User: The target is a DUF4251 domain-containing protein from Mucilaginibacter: MGAIGINLSFVQATKIDKKAEKVAKIKRLITSGNYVFVANYAIPMSMPARNLTSNYDVTITKDNLDVYLPYFGRAYAAPRDLTQGGLKLKTSNFDYKAVEKKKGWEINITPKDQNNPPGVKDVRSMQLSVSTDGYASLSVTSLNKQPISFNGYIDEIPKDK

The starting design is an 84-residue minibinder: MDLWDKVEEKLKKYGNEELVERFERIREKIEEIEPEDELQFFILAQLKFIVFLIAIAPGEQEVNDYGVEFIKLAEDILEAIKNQ

In silico complex, binder last:
Amino acid sequence: MGAIGINLSFVQATKIDKKAEKVAKIKRLITSGNYVFVANYAIPMSMPARNLTSNYDVTITKDNLDVYLPYFGRAYAAPRDLTQGGLKLKTSNFDYKAVEKKKGWEINITPKDQNNPPGVKDVRSMQLSVSTDGYASLSVTSLNKQPISFNGYIDEIPKDK
Amino acid sequence: MDLWDKVEEKLKKYGNEELVERFERIREKIEEIEPEDELQFFILAQLKFIVFLIAIAPGEQEVNDYGVEFIKLAEDILEAIKNQ
């Protein structure tokens, strides 16, 4: 009787400790501005949602924004380069603003139009919503494409990459 | 200014009084919901995407059309969460 009760209490305390560790980890990632958003699901405006099985992500550091996402939906202008697809941008010039909310975080990421880097028209601005547990939803505004959102999560940037 | 505030201003500019009042009540209900798991988080994220679409809509017709679709979807989602 007592041994079973002790084991159940230990299991519940361990779950609470792991949740608090996850919350603290997510807060550290967002406030340091050094993390990856991994996209698992795309939600286009005018097409059915799609599971993503490739490595689509957005990597954020203080000096680098690296967006590598697919695009599904309507484009308002034909791409100049026929091999151009998706939402791809790599830049060191962007604004990052994170606001803590009661139930998570809201982050605005705005690439700057300095020297018109490749992809800046496709990734005009991004709003990232993050739960305390690291689930995340990313909305992307484009100049020449319908907006699109992605569901996924944030995590530490892998050191082997 | 957050996205929801921008949308409320847009709806007041272009919307009818009923649409504005319903949007404000739904916003209050959404702000009271603390998602318990991944599914609830992403259901609420779908609402946020529609709010984003309203915020960037180019004119009165689109604002009102998206506003109506927001209310319809939001009421369905709020009922689904309530029944869990």

Where do they meet?

Expert: The binder's third helix lies across the target's strands, around S129, Y135, S139 and S149, and reaches target loop residues M45 and P147. All structures and outcomes here are computed, not measured. Each design is built on and compared with the best so far, called the reference.

User: Binder F41 rests on target S129, V130, S131, Y135 and A136, while binder A45 grazes target S137. Briefly: F41M/A45Q and binding?

Expert: Predicted to impair it greatly. No reliable pose emerges, so contacts cannot show which substitution is responsible.

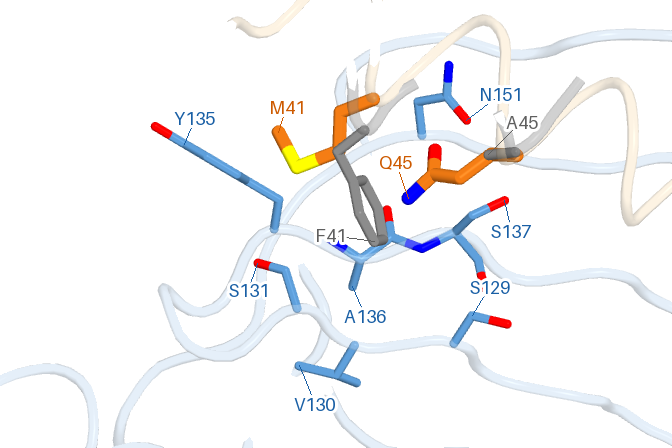
F41M/A45Q overlaid on the reference pose, with old side chains gray, new ones orange and target residues, including S129, Y135 and S137, blue. Here and below, any dashes link polar atoms that lie close in one sampled model; the text counts only contacts that most of the models share.

User: Binder I30 brushes target K103, and binder E38 lies against target Y135. Does I30W/E38I/A45L strengthen binding?

Expert: No, predicted binding gets much weaker, with no dependable pose. Both designs so far enlarge binder A45, so crowding there is possible, though neither isolates it.

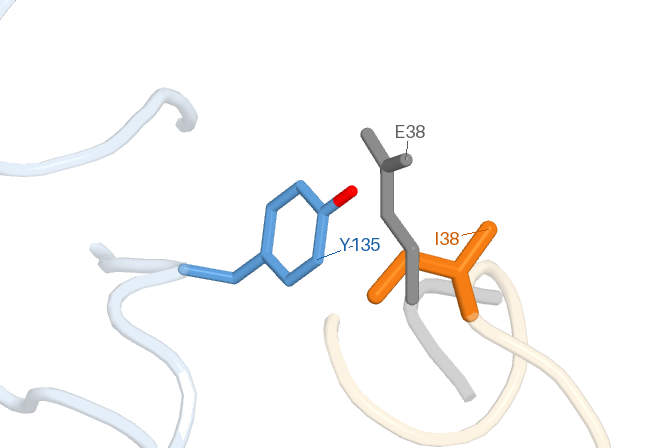
E38I beside target Y135.

User: Binder I56 contacts target P147. What does I56F do to binding?

Expert: It greatly strengthens predicted binding, and this becomes the reference. The ring meets target S125 and T141, probably reaching surface that isoleucine misses in this pose. Binder L3 also gains target Q127, and binder F49 gains target M45.

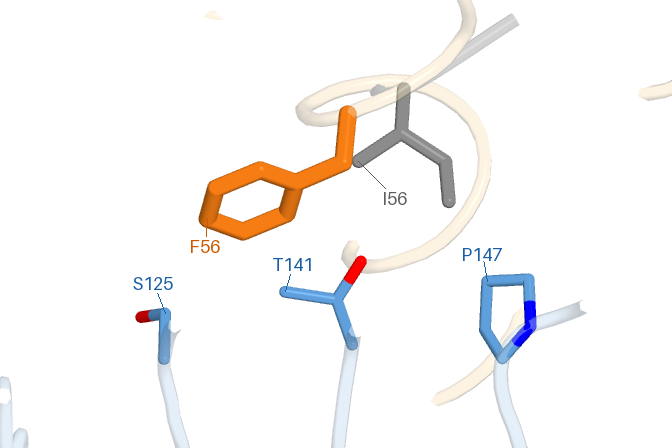
I56F with target S125, T141 and P147.

User: Binder E34 touches target K103, and binder F41 and A45 sit as before. Is the binder improved by E34K/F41V/A45G?

Expert: It appears not; modelled binding worsens sharply. The binder docks differently, its K34 lacking a steady partner and its V41 now at target M45 and P147. Losing the ring may remove an anchor, but three residues change together.

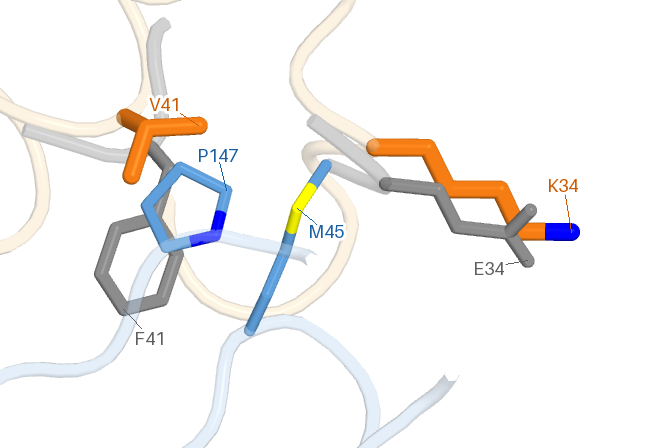
F41V and E34K with target M45 and P147, the old binder overlaid on the new pose.

User: Binder F49 covers target M45, S139, P147, I148 and S149. Is the binder worse than the reference after F49G?

Expert: Yes, it is predicted to bind far worse. The pose shifts, and glycine only skims target Q127 and S139. Removing the side chain likely leaves a gap, and glycine may also loosen the helix.

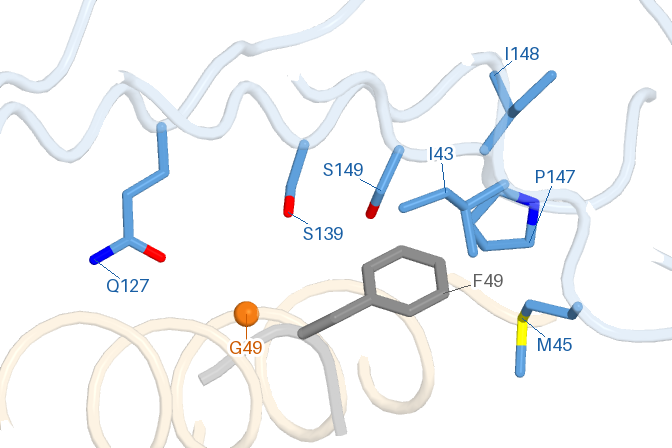
F49G amid target M45, Q127, S139 and P147.

User: Briefly: F41L/F49M, replacing the rings on target Y135 and P147 respectively, and binding?

Expert: Expected to impair it severely, leaving the pose uncertain. Both replacements are hydrophobic, which suggests that greasiness alone cannot stand in for this pair of flat rings.

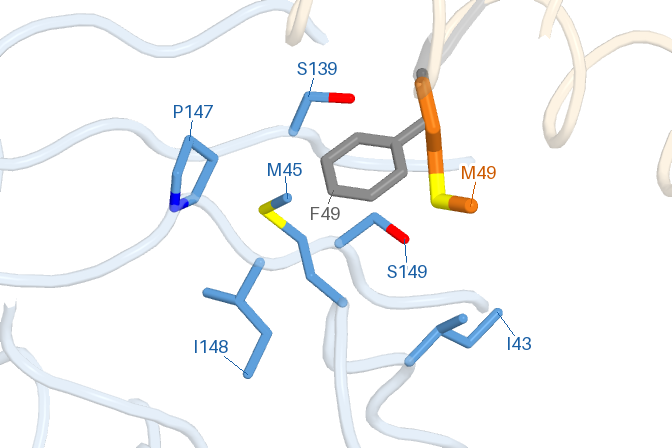
F49M overlaid on the reference pose near target M45, P147 and S149.

User: Binder L3 touches target Q127, binder F42 meets target Y135, A136 and N151, and binder F56 meets target S125 and T141. Does L3E/F42H/F56I strengthen binding?

Expert: No, computed binding gets weaker. Binder H42 hydrogen-bonds to target S137 but leaves Y135, and binder E3 and I56 make no lasting contact. The lost packing may outweigh the polar gain.

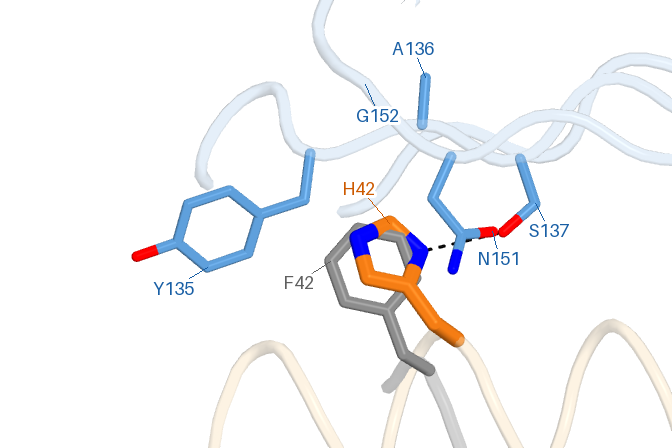
F42H with target Y135, A136, S137 and N151.

User: Binder L53 lies on target M45 and P147, with binder F42 still at target Y135. What does F42A/L53W do to binding?

Expert: It strengthens predicted binding, and both substitutions enter the reference. Binder W53 keeps leucine's partners, adds target I148 and S149, and hydrogen-bonds to target S139, while binder A42 hardly reaches the target. The pose shifts, and binder Q46 hydrogen-bonds to target S149. Tryptophan's broad ring and NH plausibly suit this partly polar patch, though either substitution could drive the gain.

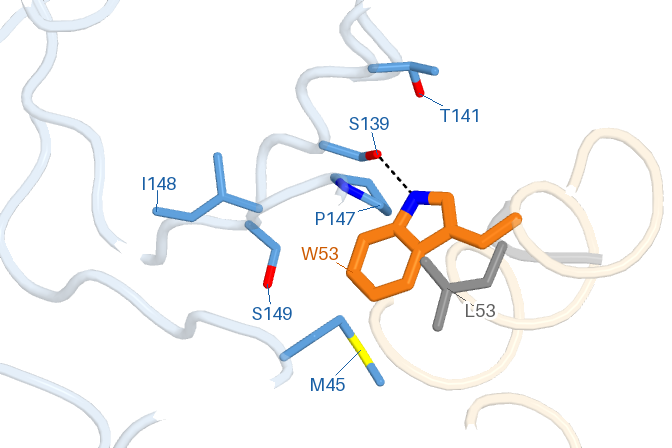
L53W with target M45, S139, P147, I148 and S149.

User: Binder F49 now spans target Q127, S137, L138, S139 and S149. Is the binder improved by F49L?

Expert: It appears not; predicted binding worsens greatly, with no trustworthy pose. Leucine probably cannot cover the strands as a flat ring does.

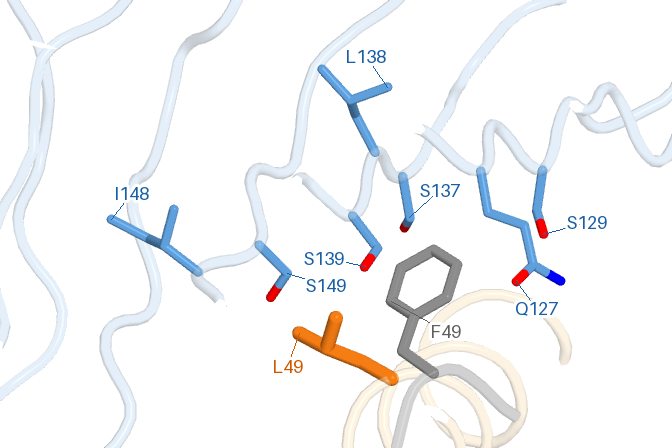
F49L overlaid on the reference pose near target Q127, S137 and S139.

User: Binder D37 grazes target Y135, binder E38 holds it through packing and a backbone hydrogen bond, and binder P58 touches target Y76. Is the binder worse after D37E/E38D/P58Y?

Expert: Yes, it is expected to bind worse. Binder Y58 hydrogen-bonds to target R124 and meets T141 and P147, but binder E37 has no steady partner and D38 scarcely reaches target Y135. Binder E62 and Y66 also lose contacts with target Y76. Those losses may outweigh what tyrosine adds.

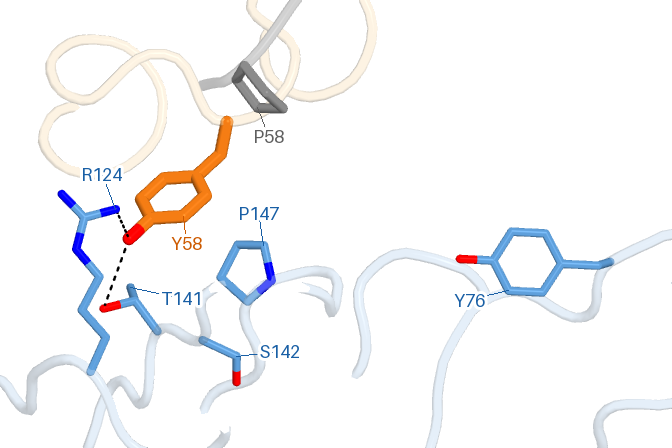
P58Y with target Y76, R124, T141 and P147.

User: Binder W53 stretches from target M45 to S139. Briefly: W53L and binding?

Expert: Essentially no predicted effect, so the reference stays. The binder adopts a different pose, with its L53 on target Y135, so the tie does not show that leucine does tryptophan's job.

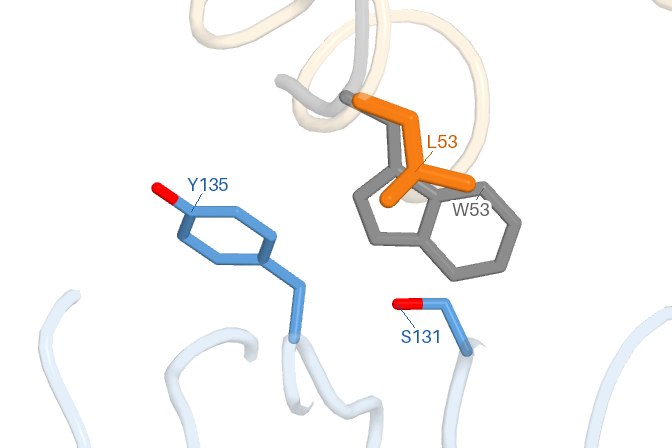
W53L with target S131 and Y135, the old binder overlaid on the new pose.

User: Binder E38 and F41 share target Y135, and binder F52 lightly touches target S125, Q127 and T141. Does E38M/F41T/F52L strengthen binding?

Expert: No, modelled binding gets far weaker. Binder M38 keeps target Y135, but binder T41 only brushes target S131, and binder L52 has no stable contact. Losing the broad packing at position 41 is a likely contributor.

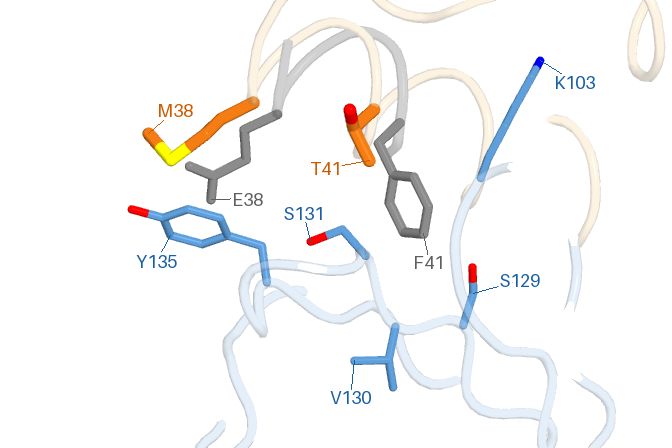
F41T and E38M with target S129, S131 and Y135.

User: Binder W4 has no regular target contact, while binder F49 and W53 flank target S139. What does W4F/F49N/W53L do to binding?

Expert: It weakens predicted binding drastically, and no pose is convincing. That fits the earlier costs of replacing binder F49, although the other substitutions may contribute.

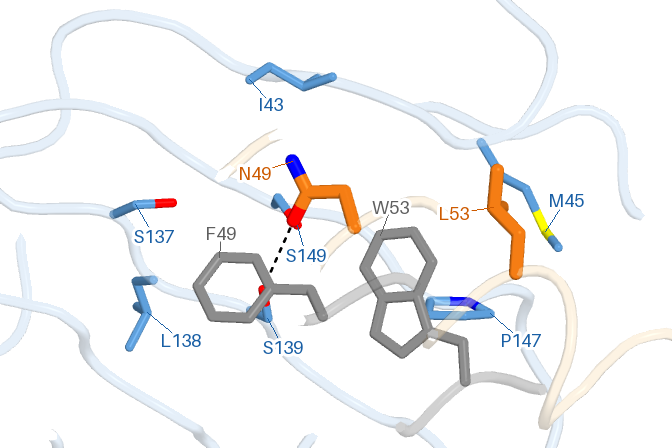
F49N and W53L with target M45, S139 and S149.

User: Binder Q46 hydrogen-bonds to target S149. Is the binder improved by Q46T?

Expert: It appears not; computed binding falls steeply, without a reliable pose. Threonine is probably too short for that bond, and its branching suits helices less well.

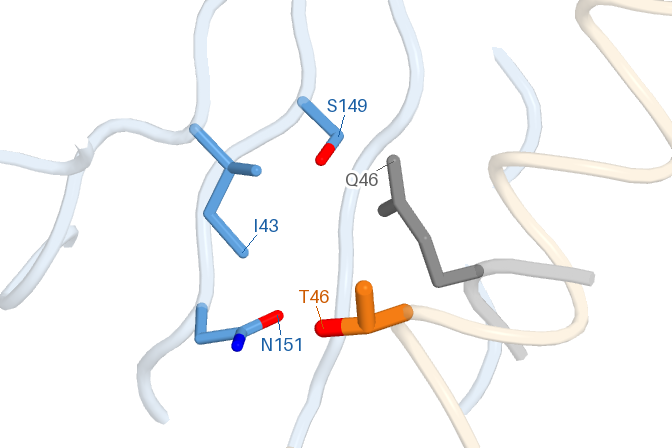
Q46T with target I43, S149 and N151.

User: Binder A42 skims target S137 and N151, binder W53 bonds to target S139, and binder E62 touches target Y76. Is the binder worse after A42F/W53L/E62F?

Expert: Yes, it is predicted to bind far worse. In a shifted pose, binder F42 regains target Y135, binder L53 keeps only target M45 and P147, and binder F62 finds no steady partner. Undoing the earlier favorable pair and losing the contact with target Y76 may both matter.

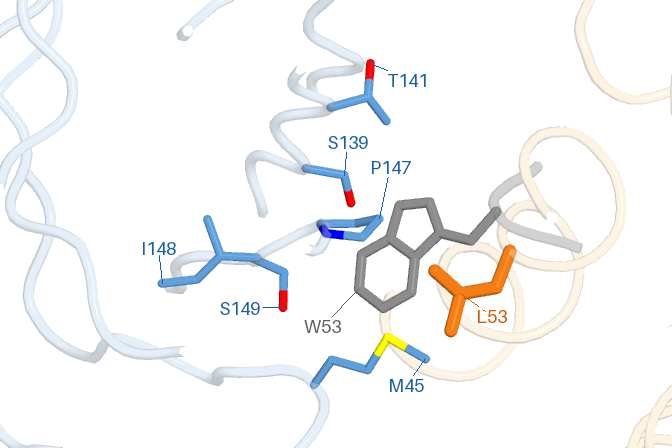
W53L with target M45, S139 and P147.

User: Binder A42 and E62 sit as just described, and binder F56 now lacks a steady contact. Briefly: A42L/F56I/E62D and binding?

Expert: Predicted to improve it, making this the reference. Binder L42 nestles against target S129, S131, Y135 and A136, binder I56 meets target T141, and binder D62 keeps target Y76. Leucine may fill space that alanine leaves open, but its share is not isolated.

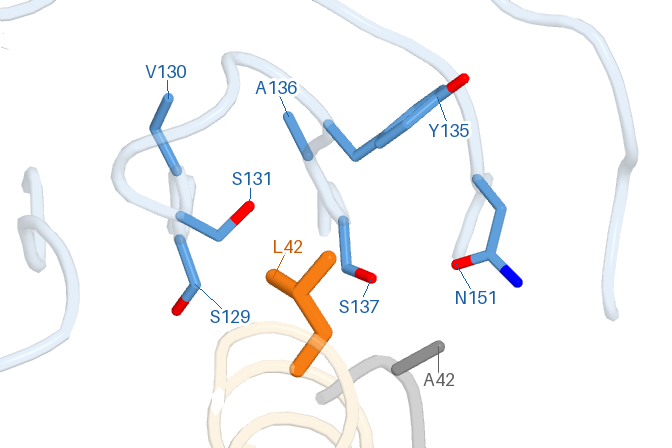
A42L with target S129, S131, Y135 and A136.

User: Binder F41 now lies against target K101, K103 to W105 and S129 to S131, with binder D62 on target Y76. Does F41Y/D62I strengthen binding?

Expert: No, expected binding gets much weaker, and the pose is unresolved. The added hydroxyl may not fit, or isoleucine may disturb the contact with target Y76; the two cannot be separated here.

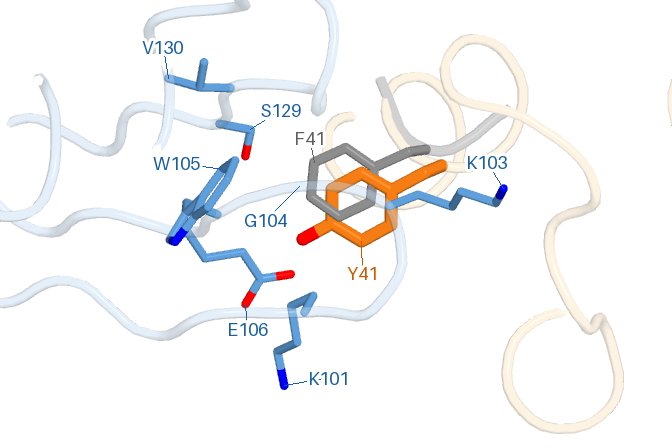
F41Y overlaid on the reference pose near target K101, K103, W105 and V130.

User: Which design is best overall?

Expert: The one produced by A42L/F56I/E62D: MDLWDKVEEKLKKYGNEELVERFERIREKIEEIEPEDELQFLILAQLKFIVFWIAIAPGEQDVNDYGVEFIKLAEDILEAIKNQ

It differs from the start by F42L/L53W/E62D and is predicted to bind far better, with a confidently modelled interface.

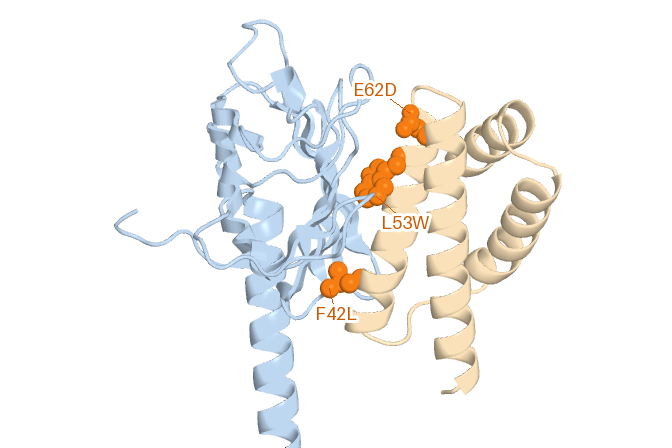
The final complex, with the target pale blue, the binder pale orange and side chains that differ from the start as orange spheres.

User: What does this target want from a binder?

Expert: The predictions favor a helix that lays phenylalanines across the strands at binder positions 49 and 41, with Q46 reaching target S149. Single substitutions support F49 and Q46, whereas the case for F41 rests on combined changes.

They also favor leucine at binder position 42 and tryptophan at 53, though leucine at 53 ties in another pose. Position 56 depends on context: phenylalanine helps early, but isoleucine serves in the final design. At the edges, binder K48 forms a salt bridge with target E106, and binder P58, D62 and Y66 surround target Y76.

The predictions argue against shrinking binder F49, replacing F41 or shortening Q46 to threonine and, more tentatively, against enlarging A45 or giving up the contacts with target Y76.